# Side-chain swaps in a minibinder against a PqqD family protein

The target was a PqqD family protein from Streptomyces, or possibly one domain of it. Its modelled binding site was a patch of β-strands and the loops between them.

Target sequence: MLTPPAHVHWAACGPTTTVVLNLHGDWTILDGDGHRIWQTLTTRGDLNALVHNIASRTGTTPDHAHAAVNTYLNHLCTLCLLTPNPRSRPRWWRRHR

Starting minibinder, 90 residues: SPNIKWEIKVKGDELIINIIDKENGVVYKVIFTKDGIIVSLYDLGDVENPLEVKEFKDIEEVLNFVEIDETSKEELKHLNSLAKKLLKLK

Predicted structure:
């Protein structure tokens, strides 16, 4: 499970945008599907339902939408906006070996 | 609100927010800076020449100045809180 680290802060800005501040003082603007992904993660919403909604809206398969969402989530990790939750690691994902 | 559009830009350490009120034909430009909050009011038809520019130290004064819905005011409060966290990181 990916969650924002304790020093990451964010605020909604209208119905489709989130502004996020990372530990280095960098701002990131999340809009469109990025905003929806962020809201889903931070409110413990149903990410699988969001993946299916994205697939339907963009005319792609759920597998393709899932891969695209995972790529986006990894990007947010590189920005220091998300980190794996130590108490809730998926069996197929490990931070290190 | 369906008549309110938000545009957000970051320039250096400043968070710049345009609140576009199509129903009343105005734009509020809100800039959170290290020295305070700058609010500029524009006619929607002329965003190059502000009708009014004010500087505030307190978000509550901004909320009393801007004529926007309560949901949008709550979002401005959260953005102010976020901007203050940036100042603590610096």
């Amino acid at each position: 499970m990916l969650t924002p680290p304790a020093h990451v802060h964010w605020a909604a800005c209208g119905p489709t945008t989130t502004v996020v501040l990372n530990l280095h003082g960098d701002w990131t603007i999340l809009d469109g599907d990025g905003h929806r992904i962020w809201q889903t993660l931070t409110t413990r919403g149903d990410l699988n339902a969001l993946v299916h909604n994205i697939a339907s809206r963009t005319g792609t398969t759920p597998d393709h939408a899932h891969a695209a969402v995972n790529t986006y989530l990894n990007h947010l990790c590189t920005l220091c906006l998300l980190t794996p939750n130590p108490r809730s690691r998926p069996r197929w994902w490990r931070r290190h070996r | 609100s369906p008549n309110i559009k938000w545009e957000i830009k970051v320039k250096g350490d400043e968070l710049i927010i345009n609140i576009i009120d199509k129903e009343n034909g105005v734009v509020y430009k809100v800039i959170f800076t290290k020295d305070g909050i700058i609010v500029s009011l524009y006619d929607l038809g002329d965003v190059e020449n502000p009708l009014e520019v004010k500087e505030f130290k307190d978000i509550e004064e901004v909320l009393n100045f801007v004529e926007i819905d309560e949901t949008s005011k709550e979002e401005l409060k959260h953005l102010n809180s976020l901007a203050k966290k940036l100042l603590k990181l610096k």

The target's strands supplied H9, W10, A11, A12, T17, V19, L21, N22, G25, D26, W27 and I29 to the site, and its loops supplied C13, G14, L23 and H24. Every structure and effect described here was computed, not measured.

Each mutant was made from the working design, the best sequence up to that point, and compared with it. The starting minibinder had no reliable placement on the target. Residues below belong to the binder unless marked as the target's.

## L15→E and I17→L

Both swaps lay in strand 2, where no contacts could yet be assigned. Relative to the working design, the pair was predicted to be detrimental to binding. The mutant also lacked a reliable placement, so contacts could not explain the decline.

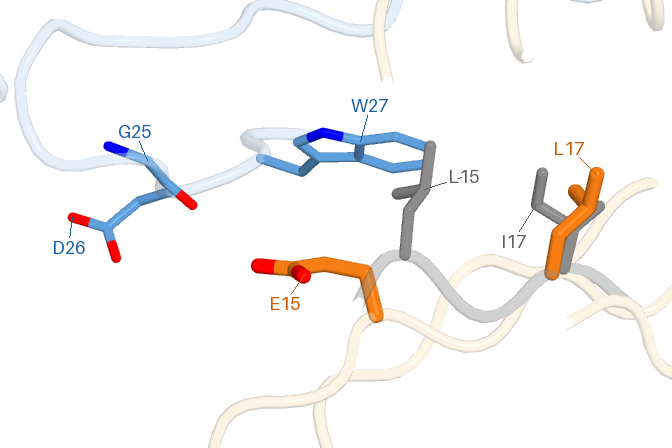
L15→E and I17→L near target G25, D26 and W27, with the old binder laid onto the new pose, old side chains gray, new ones orange and target residues blue. These views use one predicted model apiece and draw its polar contacts as dashes; the text goes by what most predictions agree on, which may be fewer bonds.

## K5→R and I8→V

These strand 1 swaps kept a positive charge and shortened a branched side chain, again at positions without assignable contacts. The prediction was greatly enhanced binding, and the mutant became the working design.

The binder now adopted a definite pose, with V8 against target C13 and I29, while R5 made no lasting contact. The smaller valine may have let the strand settle onto this nonpolar patch, although neither swap was tested alone.

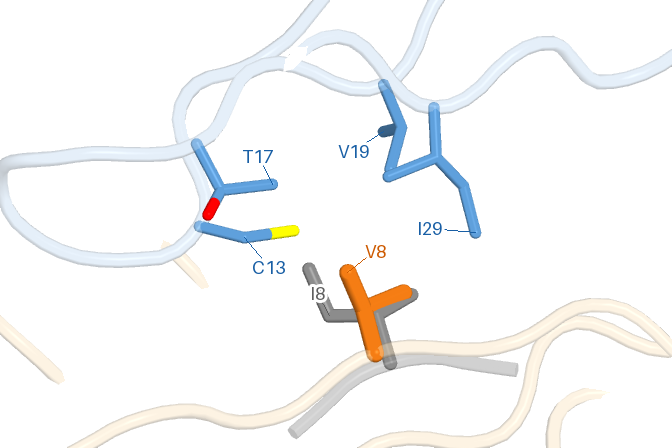
I8→V beside target C13, T17, V19 and I29.

## D13→M and E75→M

D13, in a loop, hydrogen-bonded through its backbone to target W27. E75, in helix 2, rested on target A12 and hydrogen-bonded to the backbone of target G14. Predicted affinity fell far below that of the working design, and no dependable pose remained. Methionine could not replace the glutamate's hydrogen bond, a possible cause that this pair did not isolate.

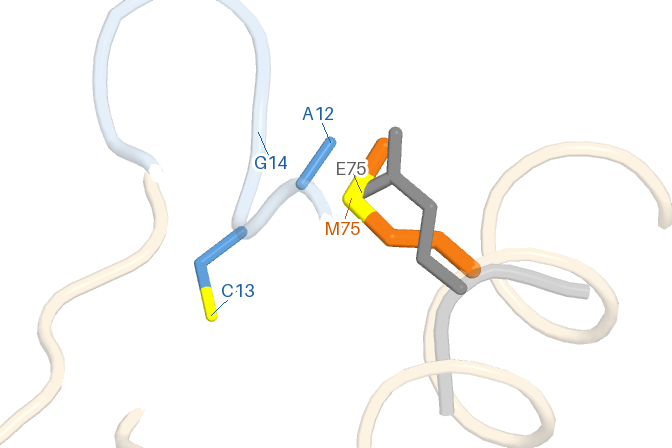
E75→M near target A12, C13 and G14, with the mutant laid onto the earlier pose.

## L15→F

L15, in strand 2, lay against target V19 and W27. As far as modelled binding went, phenylalanine was highly detrimental, and the binder could no longer be placed with confidence. Both residues are hydrophobic, so the likelier problem was shape: a broad, rigid ring may not have fitted the space that leucine filled.

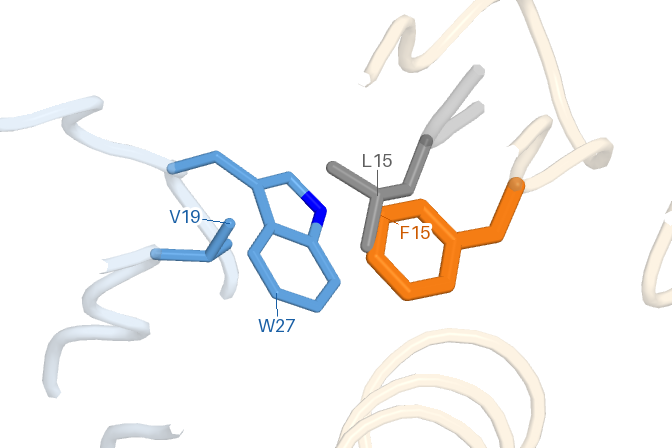
L15→F beside target V19 and W27.

## L79→F and L89→F

In helix 2, L79 contacted target A11 and C13, and L89 contacted target G25. With both swaps, computed binding deteriorated sharply and the pose became uncertain. Small target residues let a helix approach closely, perhaps leaving too little room for a ring at one or both positions.

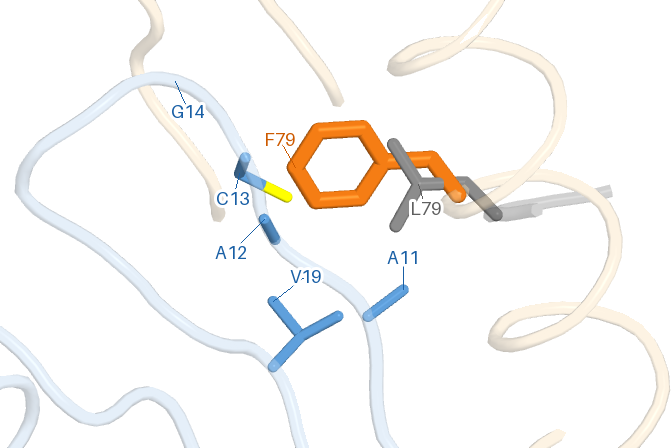
L79→F near target A11, C13 and V19, with the mutant overlaid on the earlier pose.

## L15→M and E75→Q

This mutant replaced the leucine touching target V19 and W27, and the glutamate touching target A12 and G14. The pair was expected to be much worse for binding than the working design, and it yielded no trustworthy pose. Glutamine's amide is generally a weaker hydrogen-bond acceptor than a carboxylate, and methionine is more flexible than leucine. Either difference could have mattered.

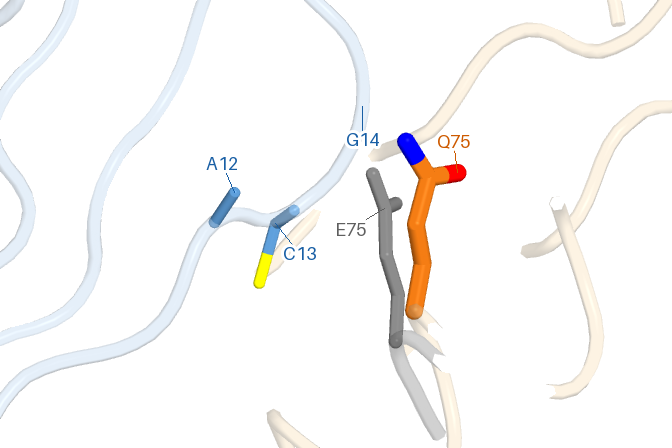
E75→Q near target A12, C13 and G14, with the mutant superimposed on the earlier pose.

## E75→M

Here the only change was to E75, which contacted target A12 and hydrogen-bonded to the backbone of target G14. The prediction was greatly reduced binding, with no settled placement.

This swap was therefore damaging even without D13→M. Every mutant carrying methionine or glutamine here fared badly, suggesting that the target's loop called for a carboxylate and that similar length was not enough.

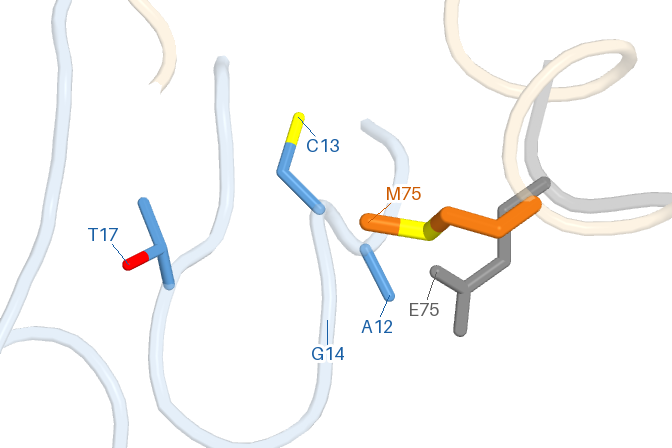
E75→M near target A12, C13, G14 and T17, with the mutant laid onto the earlier pose.

## L79→Y

L79 sat against target A11 and C13. With tyrosine in its place, predicted affinity was much diminished and the binder's position was unresolved. This single swap supported the inference from the mutant containing L79→F that an aromatic ring was too bulky here. Burying tyrosine's hydroxyl may have added to the cost.

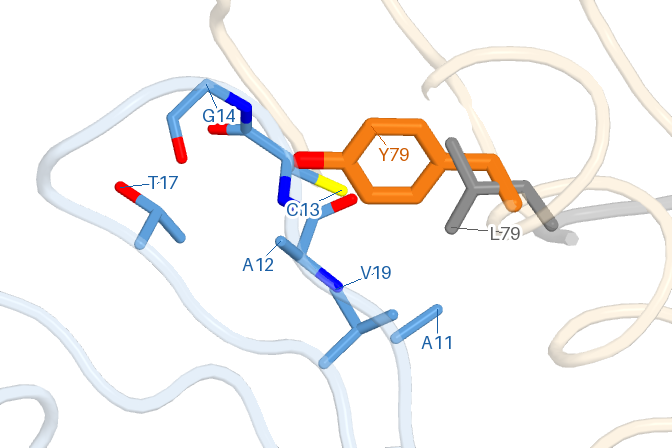
L79→Y near target A11, C13, T17 and V19, with the mutant overlaid on the earlier pose.

## K85→L

K85, in helix 2, leaned on target H9. For modelled binding, the swap to leucine was about neutral, and it was not carried forward.

L85 touched target H9 and L21. Elsewhere, L89 reached target L21, and K90 formed a salt bridge with target D26. The charge at position 85 thus seemed dispensable, and the added contacts brought no evident benefit.

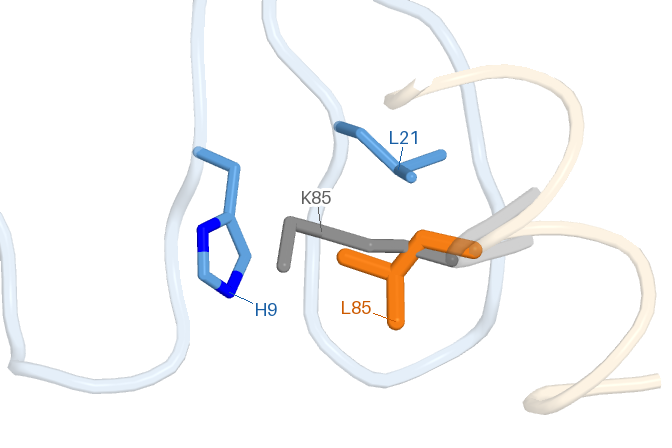
K85→L beside target H9 and L21.

## L82→I and L89→V

L82, in helix 2, nestled among target H9, W10, A11 and W27, while L89 met target G25. Computed binding deteriorated greatly versus the working design.

I82 kept the same partners, but V89 only grazed target L23, H24 and G25. D13 lost its backbone hydrogen bond to target W27, and K90 left target G25. Valine's shorter reach may have loosened this end of the helix, although both new residues are β-branched and suit helices less well than leucine.

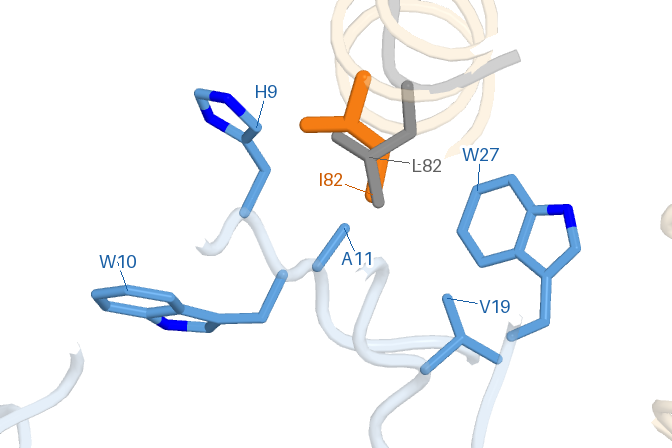
L82→I among target H9, W10, A11, V19 and W27.

## G12→S

G12, in a loop, made only glancing contact with target W27. Relative to the working design, serine was predicted to be very harmful to binding, and no reliable pose emerged. So slight a contact did not explain the loss. The loop may have needed backbone angles that glycine adopts more easily than other residues.

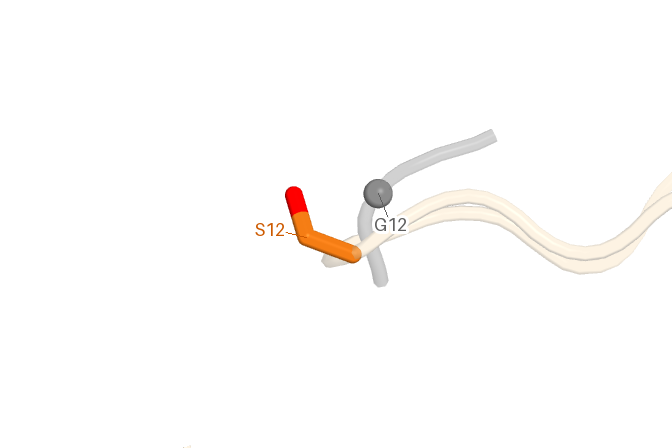
G12→S, with no target residue close enough to be drawn.

## L86→S

L86, in helix 2, pressed against target L21, G25 and W27. The prediction for serine was enhanced binding, and this mutant became the working design.

S86 kept those neighbors and added hydrogen bonds to target W27 and the backbone of target G25. K85 gained contact with target L21, L89 reached target H24, and K90 formed a salt bridge with target D26. In exchange, V10 left target I29, L15 left target V19, and D13 lost its backbone bond to target W27. The small hydroxyl-bearing side chain probably satisfied polar groups that leucine could only cover.

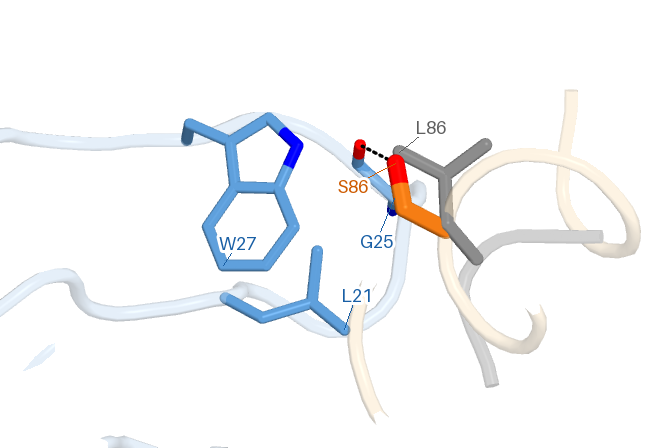
L86→S beside target L21, G25 and W27.

## L89→Y and K90→E

L89 now touched target H24 and G25, and the terminal K90 touched target G25 and paired with target D26. After these swaps, predicted affinity dropped far below that of the working design.

Y89 retained only target G25, and E90 had no stable contact. K85 also lost target L21, and S86 no longer nestled against target G25. Repulsion between E90 and target D26 was a plausible cause, though tyrosine may have contributed.

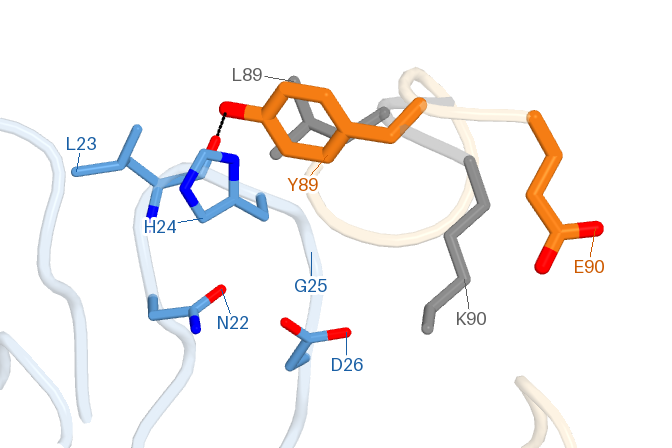
L89→Y and K90→E near target H24, G25 and D26.

## V8→M

In the working design, V8 fitted against target C13, V19 and I29. As far as predicted binding went, methionine was strongly detrimental.

M8 kept target C13 and V19 but exchanged target I29 for target T17, and L79 lost contact with target A11. The longer side chain may have propped the surfaces apart, consistent with the earlier gain when valine replaced isoleucine alongside K5→R.

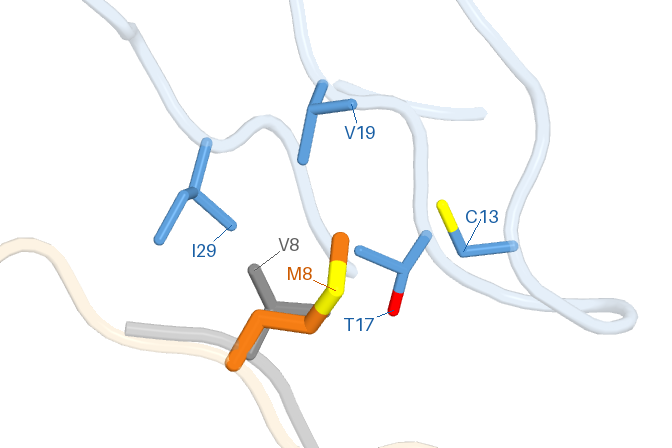
V8→M beside target C13, T17, V19 and I29.

## W6→M and L15→W

W6, in strand 1, covered target C13 and G14, and L15 touched target W27. Modelled binding deteriorated steeply with the two swaps.

M6 reached only target C13, and W15 met target V19 instead of target W27. H78 and L82 both lost target A11, and K85 lost target L21. Removing a large ring from one strand and adding one to the next apparently disturbed the helix too, but the swaps' shares could not be separated.

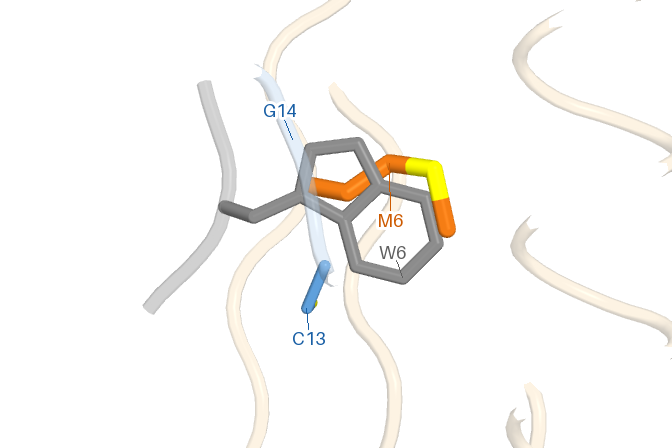
W6→M beside target C13 and G14.

## N3→S

N3 lay in a loop near the amino terminus and had no persistent target contact. Relative to the working design, serine was expected to be roughly neutral for binding, and it was not kept. S3 likewise found no steady partner, which probably explained the tolerance.

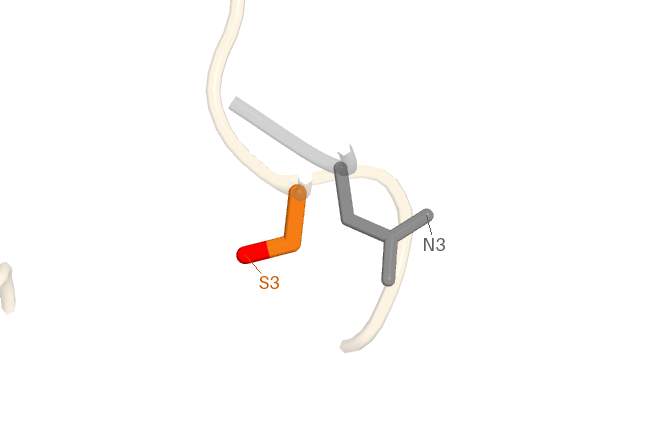
N3→S, with no target residue near enough to be shown.

## I17→L and L82→G

I17, in strand 2, merely brushed target C13, whereas L82 engaged target H9, W10, A11 and W27. The prediction was much weaker binding, without a dependable pose. Glycine removes the side chain and tends to destabilize helices, making L82→G a plausible cause. However, I17→L had also appeared in an earlier unfavorable pair and could not be cleared.

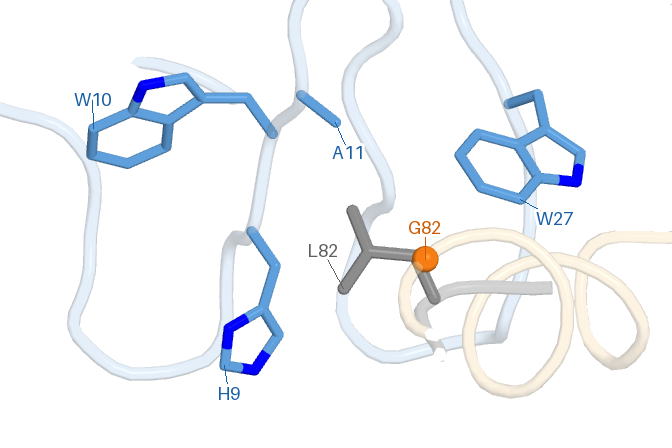
L82→G near target H9, W10, A11 and W27, with the mutant laid onto the earlier pose.

## V10→I and L89→Y

V10, in strand 1, contacted target W27, and L89 contacted target H24 and G25. Computed affinity was diminished versus the working design.

I10 added target I29. Y89 spread across target H7, L21, N22, L23 and G25, hydrogen-bonding to target H9 and the backbone of target H7. Meanwhile, K85 lost target L21, and S86 lost its packing and hydrogen bond with target G25. The new contacts may have come at the expense of better ones.

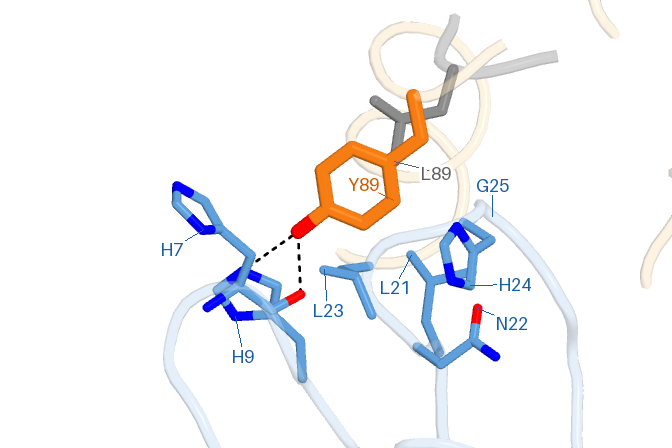
L89→Y among target H7, H9, L21, N22, L23, H24 and G25.

## K90→R

K90 lay against target G25 and formed a salt bridge with target D26. For predicted binding, arginine was essentially neutral, and the working design kept lysine. R90 preserved these interactions and added a hydrogen bond to the backbone of target G25, suggesting that either positive side chain could serve.

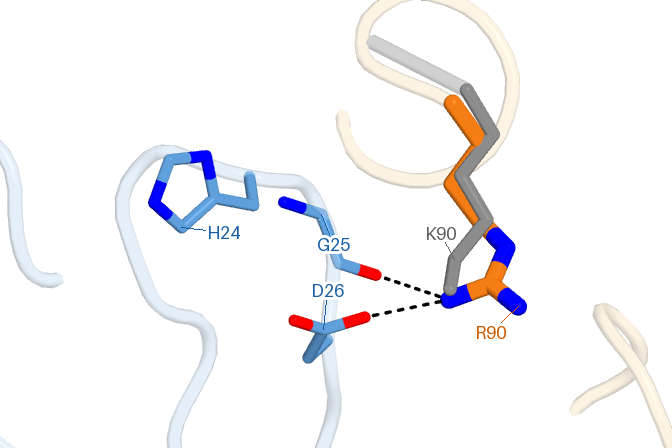
K90→R beside target H24, G25 and D26.

## The final design and the target's preferences

The best design carried K5→R, I8→V and L86→S. Its predicted binding was far better than that of the start, and its interface was modelled with confidence.

Final sequence: SPNIRWEVKVKGDELIINIIDKENGVVYKVIFTKDGIIVSLYDLGDVENPLEVKEFKDIEEVLNFVEIDETSKEELKHLNSLAKKSLKLK

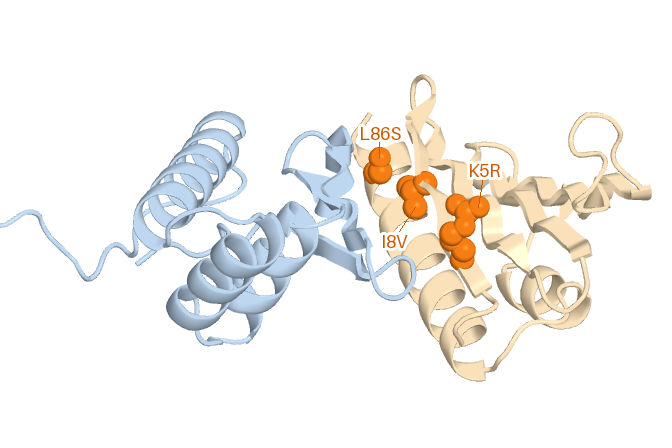
The whole final complex, with the target pale blue, the binder pale orange and side chains that differ from the start as orange spheres.

On the binder's strands, the predictions favored closely fitted hydrophobic side chains: W6 over target C13 and G14, a compact V8 against target C13, V19 and I29, and V10 and L15 against target W27. They also favored glycine at loop position 12.

Along helix 2, they favored a carboxylate at E75 for the backbone of target G14, with H78 and the leucines L79 and L82 gathered around target A11. Farther along, they favored a small hydrogen-bonding serine at position 86 for target G25 and W27, leucine at 89 beside target H24 and G25, and lysine or arginine at the terminal position 90 facing target D26. Positions 3 and 85 tolerated the swaps tried.

Single swaps argued against aromatic rings at positions 15 and 79, methionine at 8 or 75, and serine at 12. Paired swaps gave less certain warnings against replacing W6, L82 or L89, or placing a negative charge at 90. Overall, the predictions favored side chains matched in size and polarity to their target neighbors over ones that simply added bulk or contacts.